# Mutating a minibinder against PilF

The target was PilF, a type IV pilus assembly protein from Cyanophyceae, or possibly one domain of it. Its binding site was a mostly helical surface, with hydrophobic L184, V188, L193, W194, L197 and A200 bordered by charged D191, K201 and E204.

Target sequence: MSESMSNLRSRVYSSLILSPLVLLANGFWGSPPPSLAQDIPLAQLQPQQQRQQQRRQRLREGNEHLVNQDYEAAEAIFRELIEDYPQDSLLRYKLGDVLSAQYRYEEASQAYQEAIRLNEDHALAYNALGNLRSNQGRLDEAVSLYERALEINDRYVEAMQNLGRVLAELERFAAASQVLSQALEIAVERDELWKALEVAKLLEQVNARRGLV

Starting binder, 94 residues: SSEDALRALAYIFAQYVLKTGETSGISEAIDAFIKVKNSPPEDQRRNLKKAARLMRDLFKKTLEKLKASGSSSSSISAVEEILDEIEEFLDSLD

The predicted pose of the binder on its target:
């Protein structure tokens, strides 16, 4: 369903090696799990469950607008949600994505940094901020951000691919080759064969440069 | 179907790269894959055969290289298995 969400992430990363085939294969851009309210005491269950259900519904509406490229509507919903849930790291991350899709990169950077401040284990936000730094030519900062994403989720193929690309731009070809080989292995394991071919092509480019003495 | 055949070929190729670590010369084969996807239906079987032949020739070169260099029997066997798969795939297109 989240085809436009996948397209949005791909557009943000378009300078990094994404093909039209990858855009079609990336699948649903996630929503929070539906079971978030299950631990609530019985006496409070209905009102707090209602608030969580309302939050999930508004979040879904925001995501749908983003998928449909209705960026102004998506932004308005995520800002409204942030007013109601000011400590929610996911909402700051979602705002960052909407701002990035509108090419408002400084504001997107601030939103991603806020998401990280609210949750230091937000792997998606580190990866997204890394992409912004890479596009600004701040390659060493991008490496650090991708590596932090991988410390949080050591099977995050997109962050591995992004890291490999930036490492190659830094002429750190052995490190690029190693991380891309790991990405290839995981993509094949997950049966994501178009992603695997994309990674293999990048790995070939890196290895060809690595072989130049 | 054409999509299923293309997926099977992509799997064979991904296994080759993963198991051998060989990346020299793979861009031409990958570009041939992309051409199949973008082809009109009447060209897809021909372009699929072309892509598969490029991969087979690449795998044969790698096998010859591994045998000449005295590589491990497990490395040689892995490429031989992949070669059997691509030959079987090519036969299925006839």
């Amino acid at each position: 369903m989240s085809e436009s969400m996948s397209n949005l992430r791909s557009r943000v990363y378009s300078s990094l090696i994404l093909s039209p085939l990858v855009l079609l294969a990336n699948g649903f851009w996630g929503s929070p799990p539906p079971s978030l309210a299950q631990d609530i005491p019985l006496a409070q269950l209905q009102p707090q469950q209602q608030r969580q259900q309302q939050r999930r519904q508004r979040l879904r509406e925001g995501n749908e607008h983003l998928v449909n490229q209705d960026y102004e509507a998506a932004e308005a919903i995520f800002r409204e949600l942030i007013e109601d849930y000011p400590q929610d790291s996911l909402l700051r991350y979602k705002l960052g994505d909407v701002l990035s899709a509108q090419y408002r990169y400084e504001e997107a950077s601030q939103a991603y940094q806020e998401a990280i401040r609210l949750n230091e284990d937000h792997a998606l936000a580190y990866n997204a901020l890394g992409n912004l730094r890479s596009n600004q030519g701040r390659l060493d900062e991008a490496v650090s951000l991708y590596e932090r994403a991988l410390e949080i989720n050591d099977r995050y193929v997109e962050a591995m691919q992004n890291l490999g690309r930036v490492l190659a731009e830094l002429e750190r070809f052995a490190a690029a080759s190693q991380v891309l080989s790991q990405a290839l292995e995981i993509a094949v394991e997950r049966d994501e064969l178009w992603k695997a071919l994309e990674v293999a092509k990048l790995l070939e480019q890196v290895n060809a440069r690595r072989g130049l003495v | 179907s054409s999509e299923d055949a293309l997926r099977a070929l992509a799997y064979i190729f991904a296994q080759y790269v993963l198991k051998t670590g060989e990346t020299s010369g793979i861009s031409e084969a990958i570009d041939a894959f992309i051409k199949v996807k973008n082809s009109p239906p009447e060209d897809q079987r021909r372009n699929l055969k072309k892509a598969a032949r490029l991969m087979r020739d690449l795998f044969k070169k790698t096998l010859e290289k591994l045998k000449a260099s005295g590589s491990s029997s497990s490395s040689i066997s892995a490429v031989e298995e992949i070669l059997d798969e691509i030959e079987e795939f090519l036969d299925s297109l006839d």

The binder met this site with its first two helices and the loop between them. Each candidate was made from the running best and compared with it. All structures and binding effects were computational predictions, with no experiments behind them.

## T23L + K37W

Binder T23, in the loop, lay against target L203 and E204 and hydrogen-bonded to N207, while K37 in helix 2 had no steady partner. This candidate was a far poorer predicted binder, with no reliable pose. Leucine cannot make that hydrogen bond, although the bulky tryptophan may also have mattered.

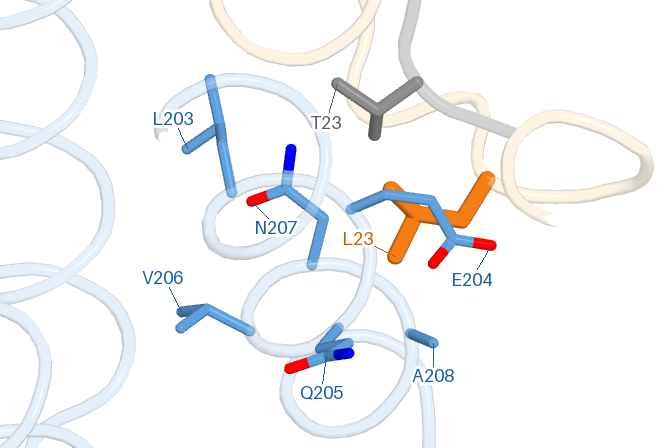
T23L on the earlier pose near target L203, E204 and N207, with the old side chain gray, the new one orange and the target blue. Dashes in these pictures mark polar contacts in a single prediction; the text goes by what most predictions agree on, which may be fewer bonds.

## G25P + F33Y

The binder's G25 grazed target E204, and its F33 rested on L197. The predicted effect was strongly negative, and the binding mode became uncertain. Proline may have strained the loop, or tyrosine may have pushed a hydroxyl into hydrophobic surroundings.

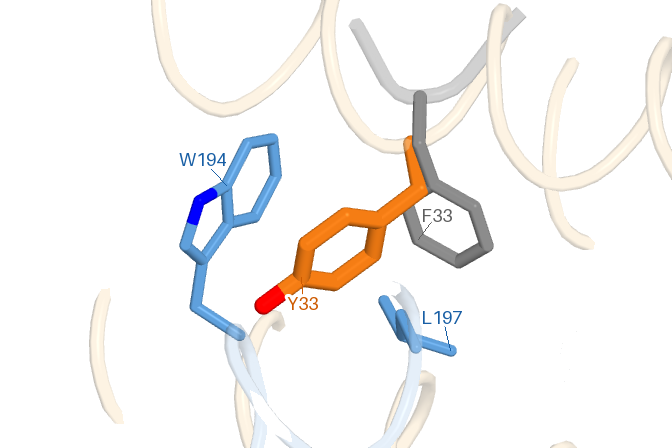
F33Y beside target W194 and L197.

## Y11I

Y11, in binder helix 1, had no consistent target contact. Replacing it gave a poorer predicted binder. The pose shifted, I11 touched target V12 and L193, and binder S27 gained a backbone hydrogen bond to E204. These added contacts did not explain the decline.

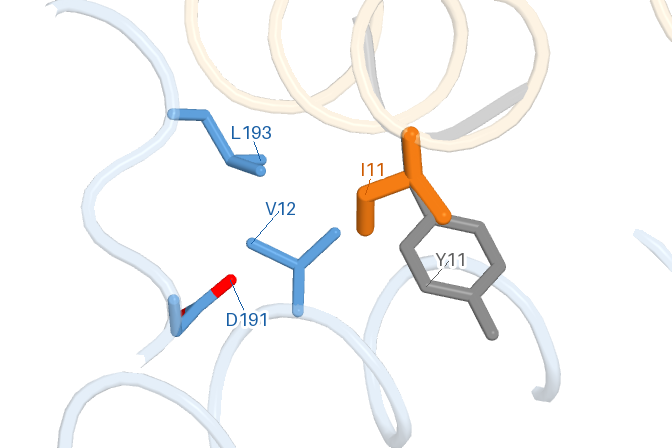
Y11I with target V12, D191 and L193.

## Y11K + T23S + S27L

Binder Y11 lacked a stable partner, T23 contacted target L203, E204 and N207, and S27 hydrogen-bonded to E204. Together, the mutations were expected to reduce affinity sharply, and no convincing pose emerged. Losing the S27 hydroxyl beside a glutamate was one plausible cause among three changes.

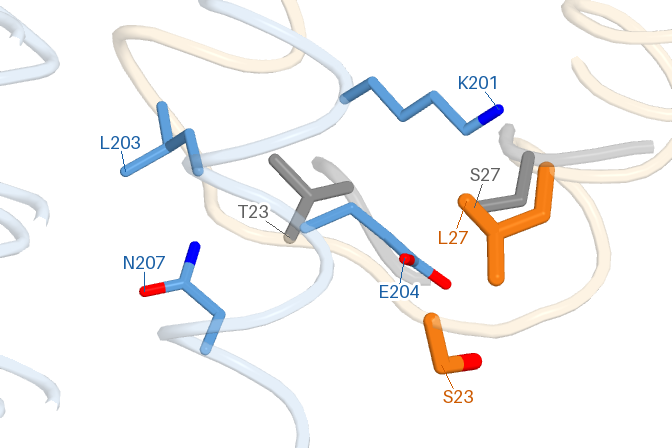
T23S and S27L on the earlier pose, near target K201, L203, E204 and N207.

## I34F + S92E

Neither I34 in binder helix 2 nor S92 in helix 4 steadily touched the target. The candidate was a better predicted binder and became the running best. In a shifted pose, F34 reached target W194, L197 and E198, while E92 still made no lasting contact. The larger aromatic ring probably filled space that isoleucine had left open, though it was not tested alone.

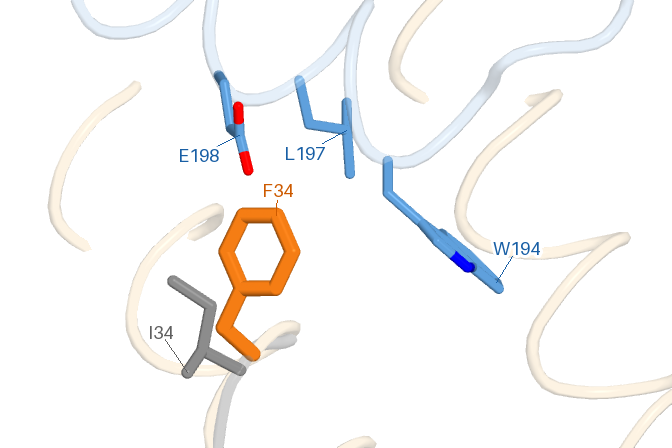
I34F beside target W194, L197 and E198.

## R7K + A14I + I30M

Binder R7 formed a salt bridge with target D191 and leaned on L193 and W194. A14 only brushed V188, A196 and L197, while I30 sat against A200 and K201. The predicted effect was large and negative.

The binder moved, and K7 barely reached L193. I14 touched L197, and M30 met L197 and K201. Salt bridges from binder positions 7 and 31 vanished, as did packing by A10 and V17. Lysine kept the charge but perhaps lacked arginine's reach and hydrogen-bonding geometry.

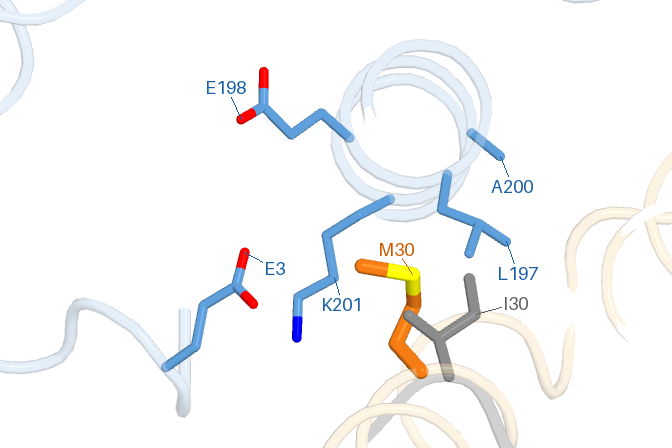
I30M among target L197, E198, A200 and K201.

## Y16F + I26V + K37R

On the binder, Y16 had no steady partner, I26 covered target A200 and E204, and K37 now touched W194. This combination was expected to reduce affinity. F16 still made no lasting contact, and R37 stayed on W194. V26 contacted E204, including through a backbone hydrogen bond, but lost A200, suggesting that valine was too short.

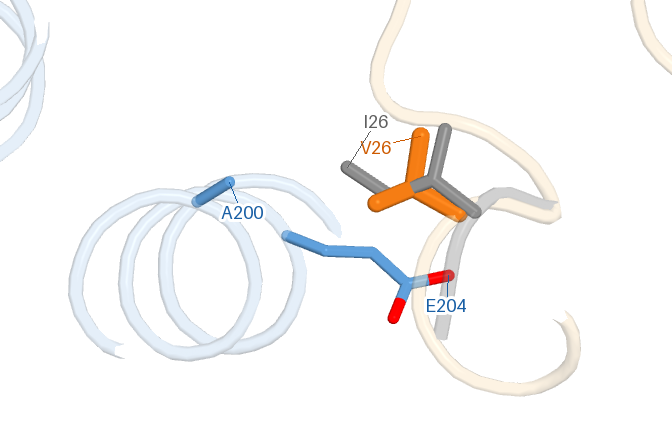
I26V with target A200 and E204.

## L6I + A10S

Binder L6 rested on target W194, and A10 on both L193 and W194. The result was a poorer predicted binder. I6 kept its contact, but S10 touched only L193, and binder R7 lost its packing on that leucine. Serine's polar hydroxyl was probably a poor match for this greasy patch.

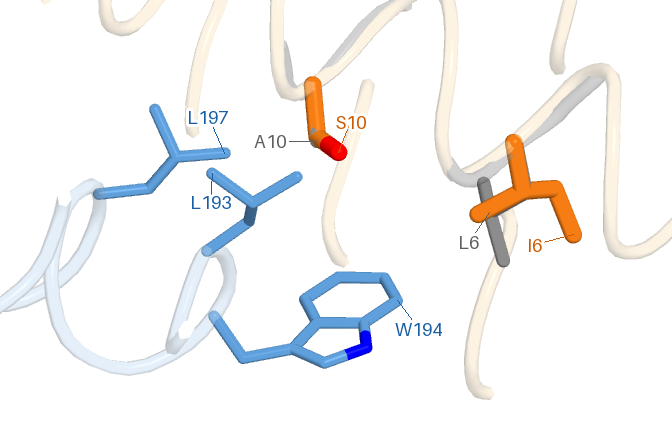
A10S and L6I near target L193, W194 and L197.

## Y11I + E85D

By now binder Y11 lay against target L193, while E85 in helix 4 had no regular partner. Predicted affinity was essentially unchanged, so the running best stayed. I11 kept L193, and D85 touched target L8 and formed a salt bridge with target R11, but binder F33 lost W194. Gains and losses may have canceled. Unlike the earlier Y11I candidate, this one had a second mutation and a different background.

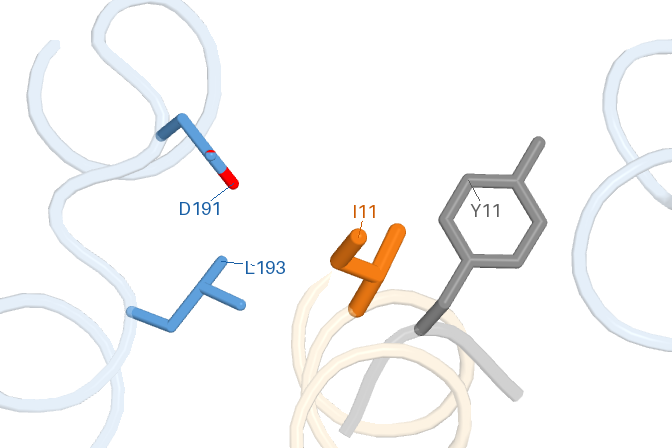
Y11I beside target D191 and L193.

## V17I + E22D + F34M

Binder V17 touched target L184 and A200, E22 in the loop had no steady contact, and F34 spanned W194, L197 and E198. The predicted effect was negative. After a shift in pose, I17 retained only L184 and M34 only W194, with D22 still unpartnered. Flexible methionine may have been a poor substitute for a flat ring.

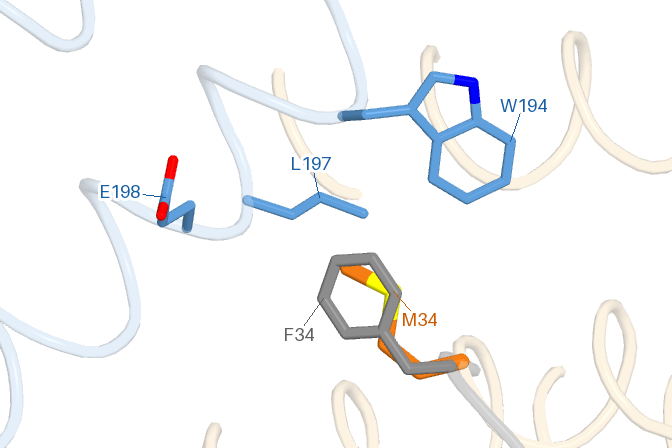
F34M with target W194, L197 and E198.

## R7F + I26L + K37P

The binder's R7 paired with target D191 and touched L193 and W194, I26 contacted A200 and E204, and K37 lay on W194. This was a much poorer predicted binder, without a trustworthy pose. Phenylalanine cannot form a salt bridge and proline tends to break helices, so either could have contributed.

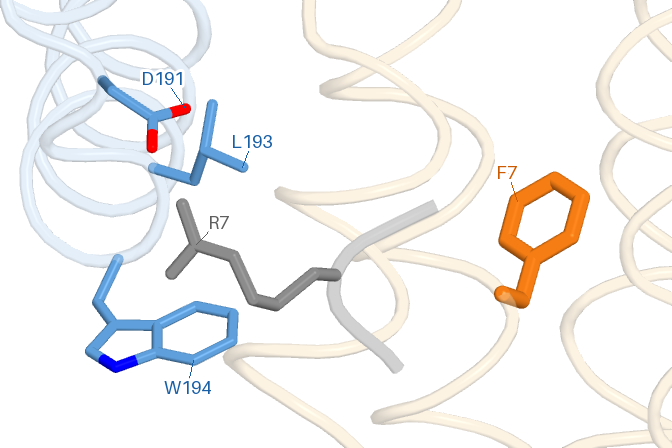
R7F on the earlier pose, beside target D191, L193 and W194.

## S24M

S24, in the binder's loop, made no consistent target contact. The predicted effect was neutral, and the mutation was not kept. M24 found no partner either, so its extra hydrophobic surface apparently went unused.

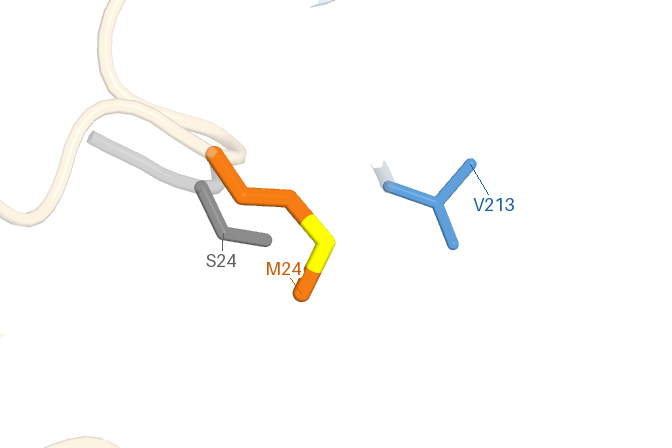
S24M with target V213.

## A14L + F34Y + K37R

Binder A14 only skimmed target V188, A196 and L197. F34 contacted W194, L197 and E198, and K37 touched W194. The trio was expected to enhance affinity and was carried into the running best.

L14 nestled against V188, L193, A196 and L197, while Y34 and R37 both lay on W194. The pose shifted, costing binder A10, V17 and I30 a contact each. Leucine filling a hydrophobic hollow was the likeliest benefit, but was not isolated. The earlier isoleucine there, which branches closer to the backbone, had reached only L197.

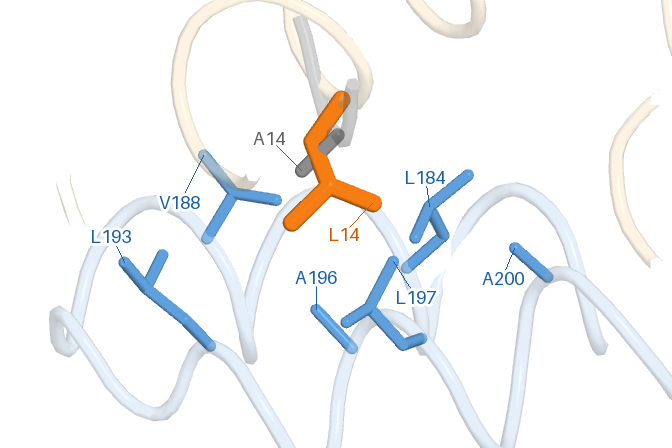
A14L among target V188, L193, A196 and L197.

## A10M

In this pose, binder A10 scarcely reached target L197. The mutation gave a better predicted binder, which became the running best. M10 spread over L193, W194 and L197, and binder F13 gained packing on L197, although L6 lost W194. A long nonpolar side chain apparently filled a gap that alanine could not, consistent with the poorer showing of the serine-containing candidate.

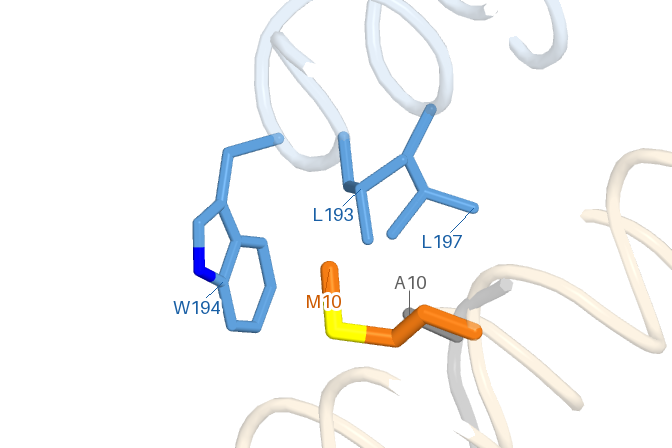
A10M against target L193, W194 and L197.

## F13A + L14Y + L18Q

Binder F13 sat on target L197, L14 occupied the hollow around V188, L193, A196 and L197, and L18 covered L184, E185 and V188. These mutations were expected to reduce affinity greatly. A13 and Q18 had no stable contacts, Y14 touched only L184 and V188, and binder R7 lost its hydrogen bond to the D191 backbone. New contacts elsewhere apparently could not offset so much lost hydrophobic packing.

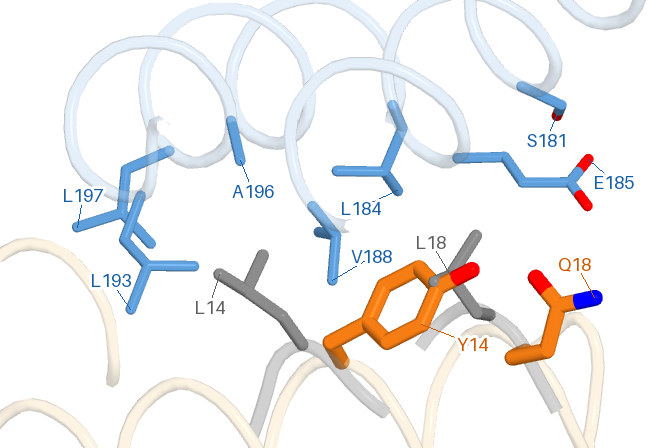
L14Y and L18Q near target L184, E185, V188 and L193.

## R7W + L18F

The binder's R7 held target D191 by a salt bridge and a hydrogen bond to its backbone, and also touched L193. L18 lay across L184, E185 and V188. The predicted effect was strongly negative. W7 contacted target R9, Y13, D191 and L193 and hydrogen-bonded to D191, but had no charge to pair with it. F18 kept only E185, suggesting that the ring fitted less well than leucine.

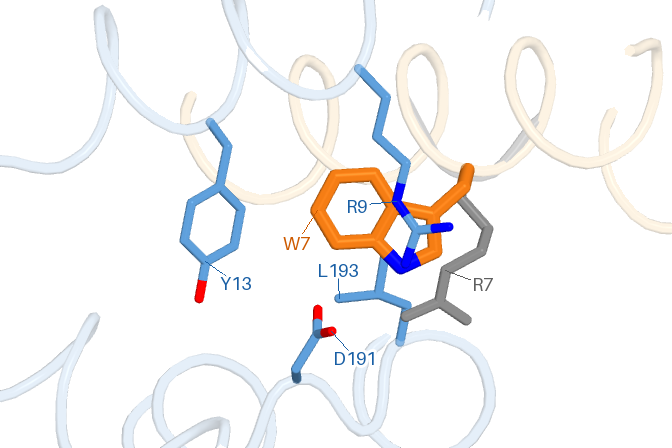
R7W with target R9, Y13, D191 and L193.

## The final design

The overall best carried A10M + A14L + I34Y + K37R + S92E. It was a far better predicted binder than the start, with a confidently modelled interface.

Final sequence: SSEDALRALMYIFLQYVLKTGETSGISEAIDAFYKVRNSPPEDQRRNLKKAARLMRDLFKKTLEKLKASGSSSSSISAVEEILDEIEEFLDELD

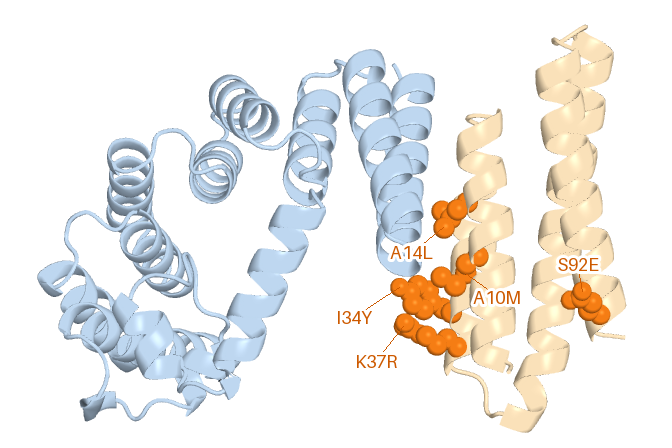
The final complex, with the target pale blue, the binder pale orange and side chains that differ from the start as orange spheres.

## What this target wants

The predictions favored close hydrophobic coverage of target L184, V188, L193, W194 and L197. On binder helix 1, that meant methionine at 10, the clearest single gain, and leucine at 14, supported by Y11, F13, V17 and L18. On helix 2, I26 and I30 covered the stretch from target L197 to E204, while F33, an aromatic residue at 34 and R37 met W194.

At the edges, the favored designs kept polar partners: binder R7 for target D191, T23 for N207 and S27 for E204. Every candidate that replaced one of these was a far poorer predicted binder, though always with other mutations present.

With the same caveat, the predictions argued against serine at binder position 10, isoleucine or tyrosine at 14, glutamine or phenylalanine at 18, smaller side chains at 13 and 26, and proline at 25 or 37. Extra bulk seemed to help where it filled a gap on the hydrophobic face and left the polar contacts intact.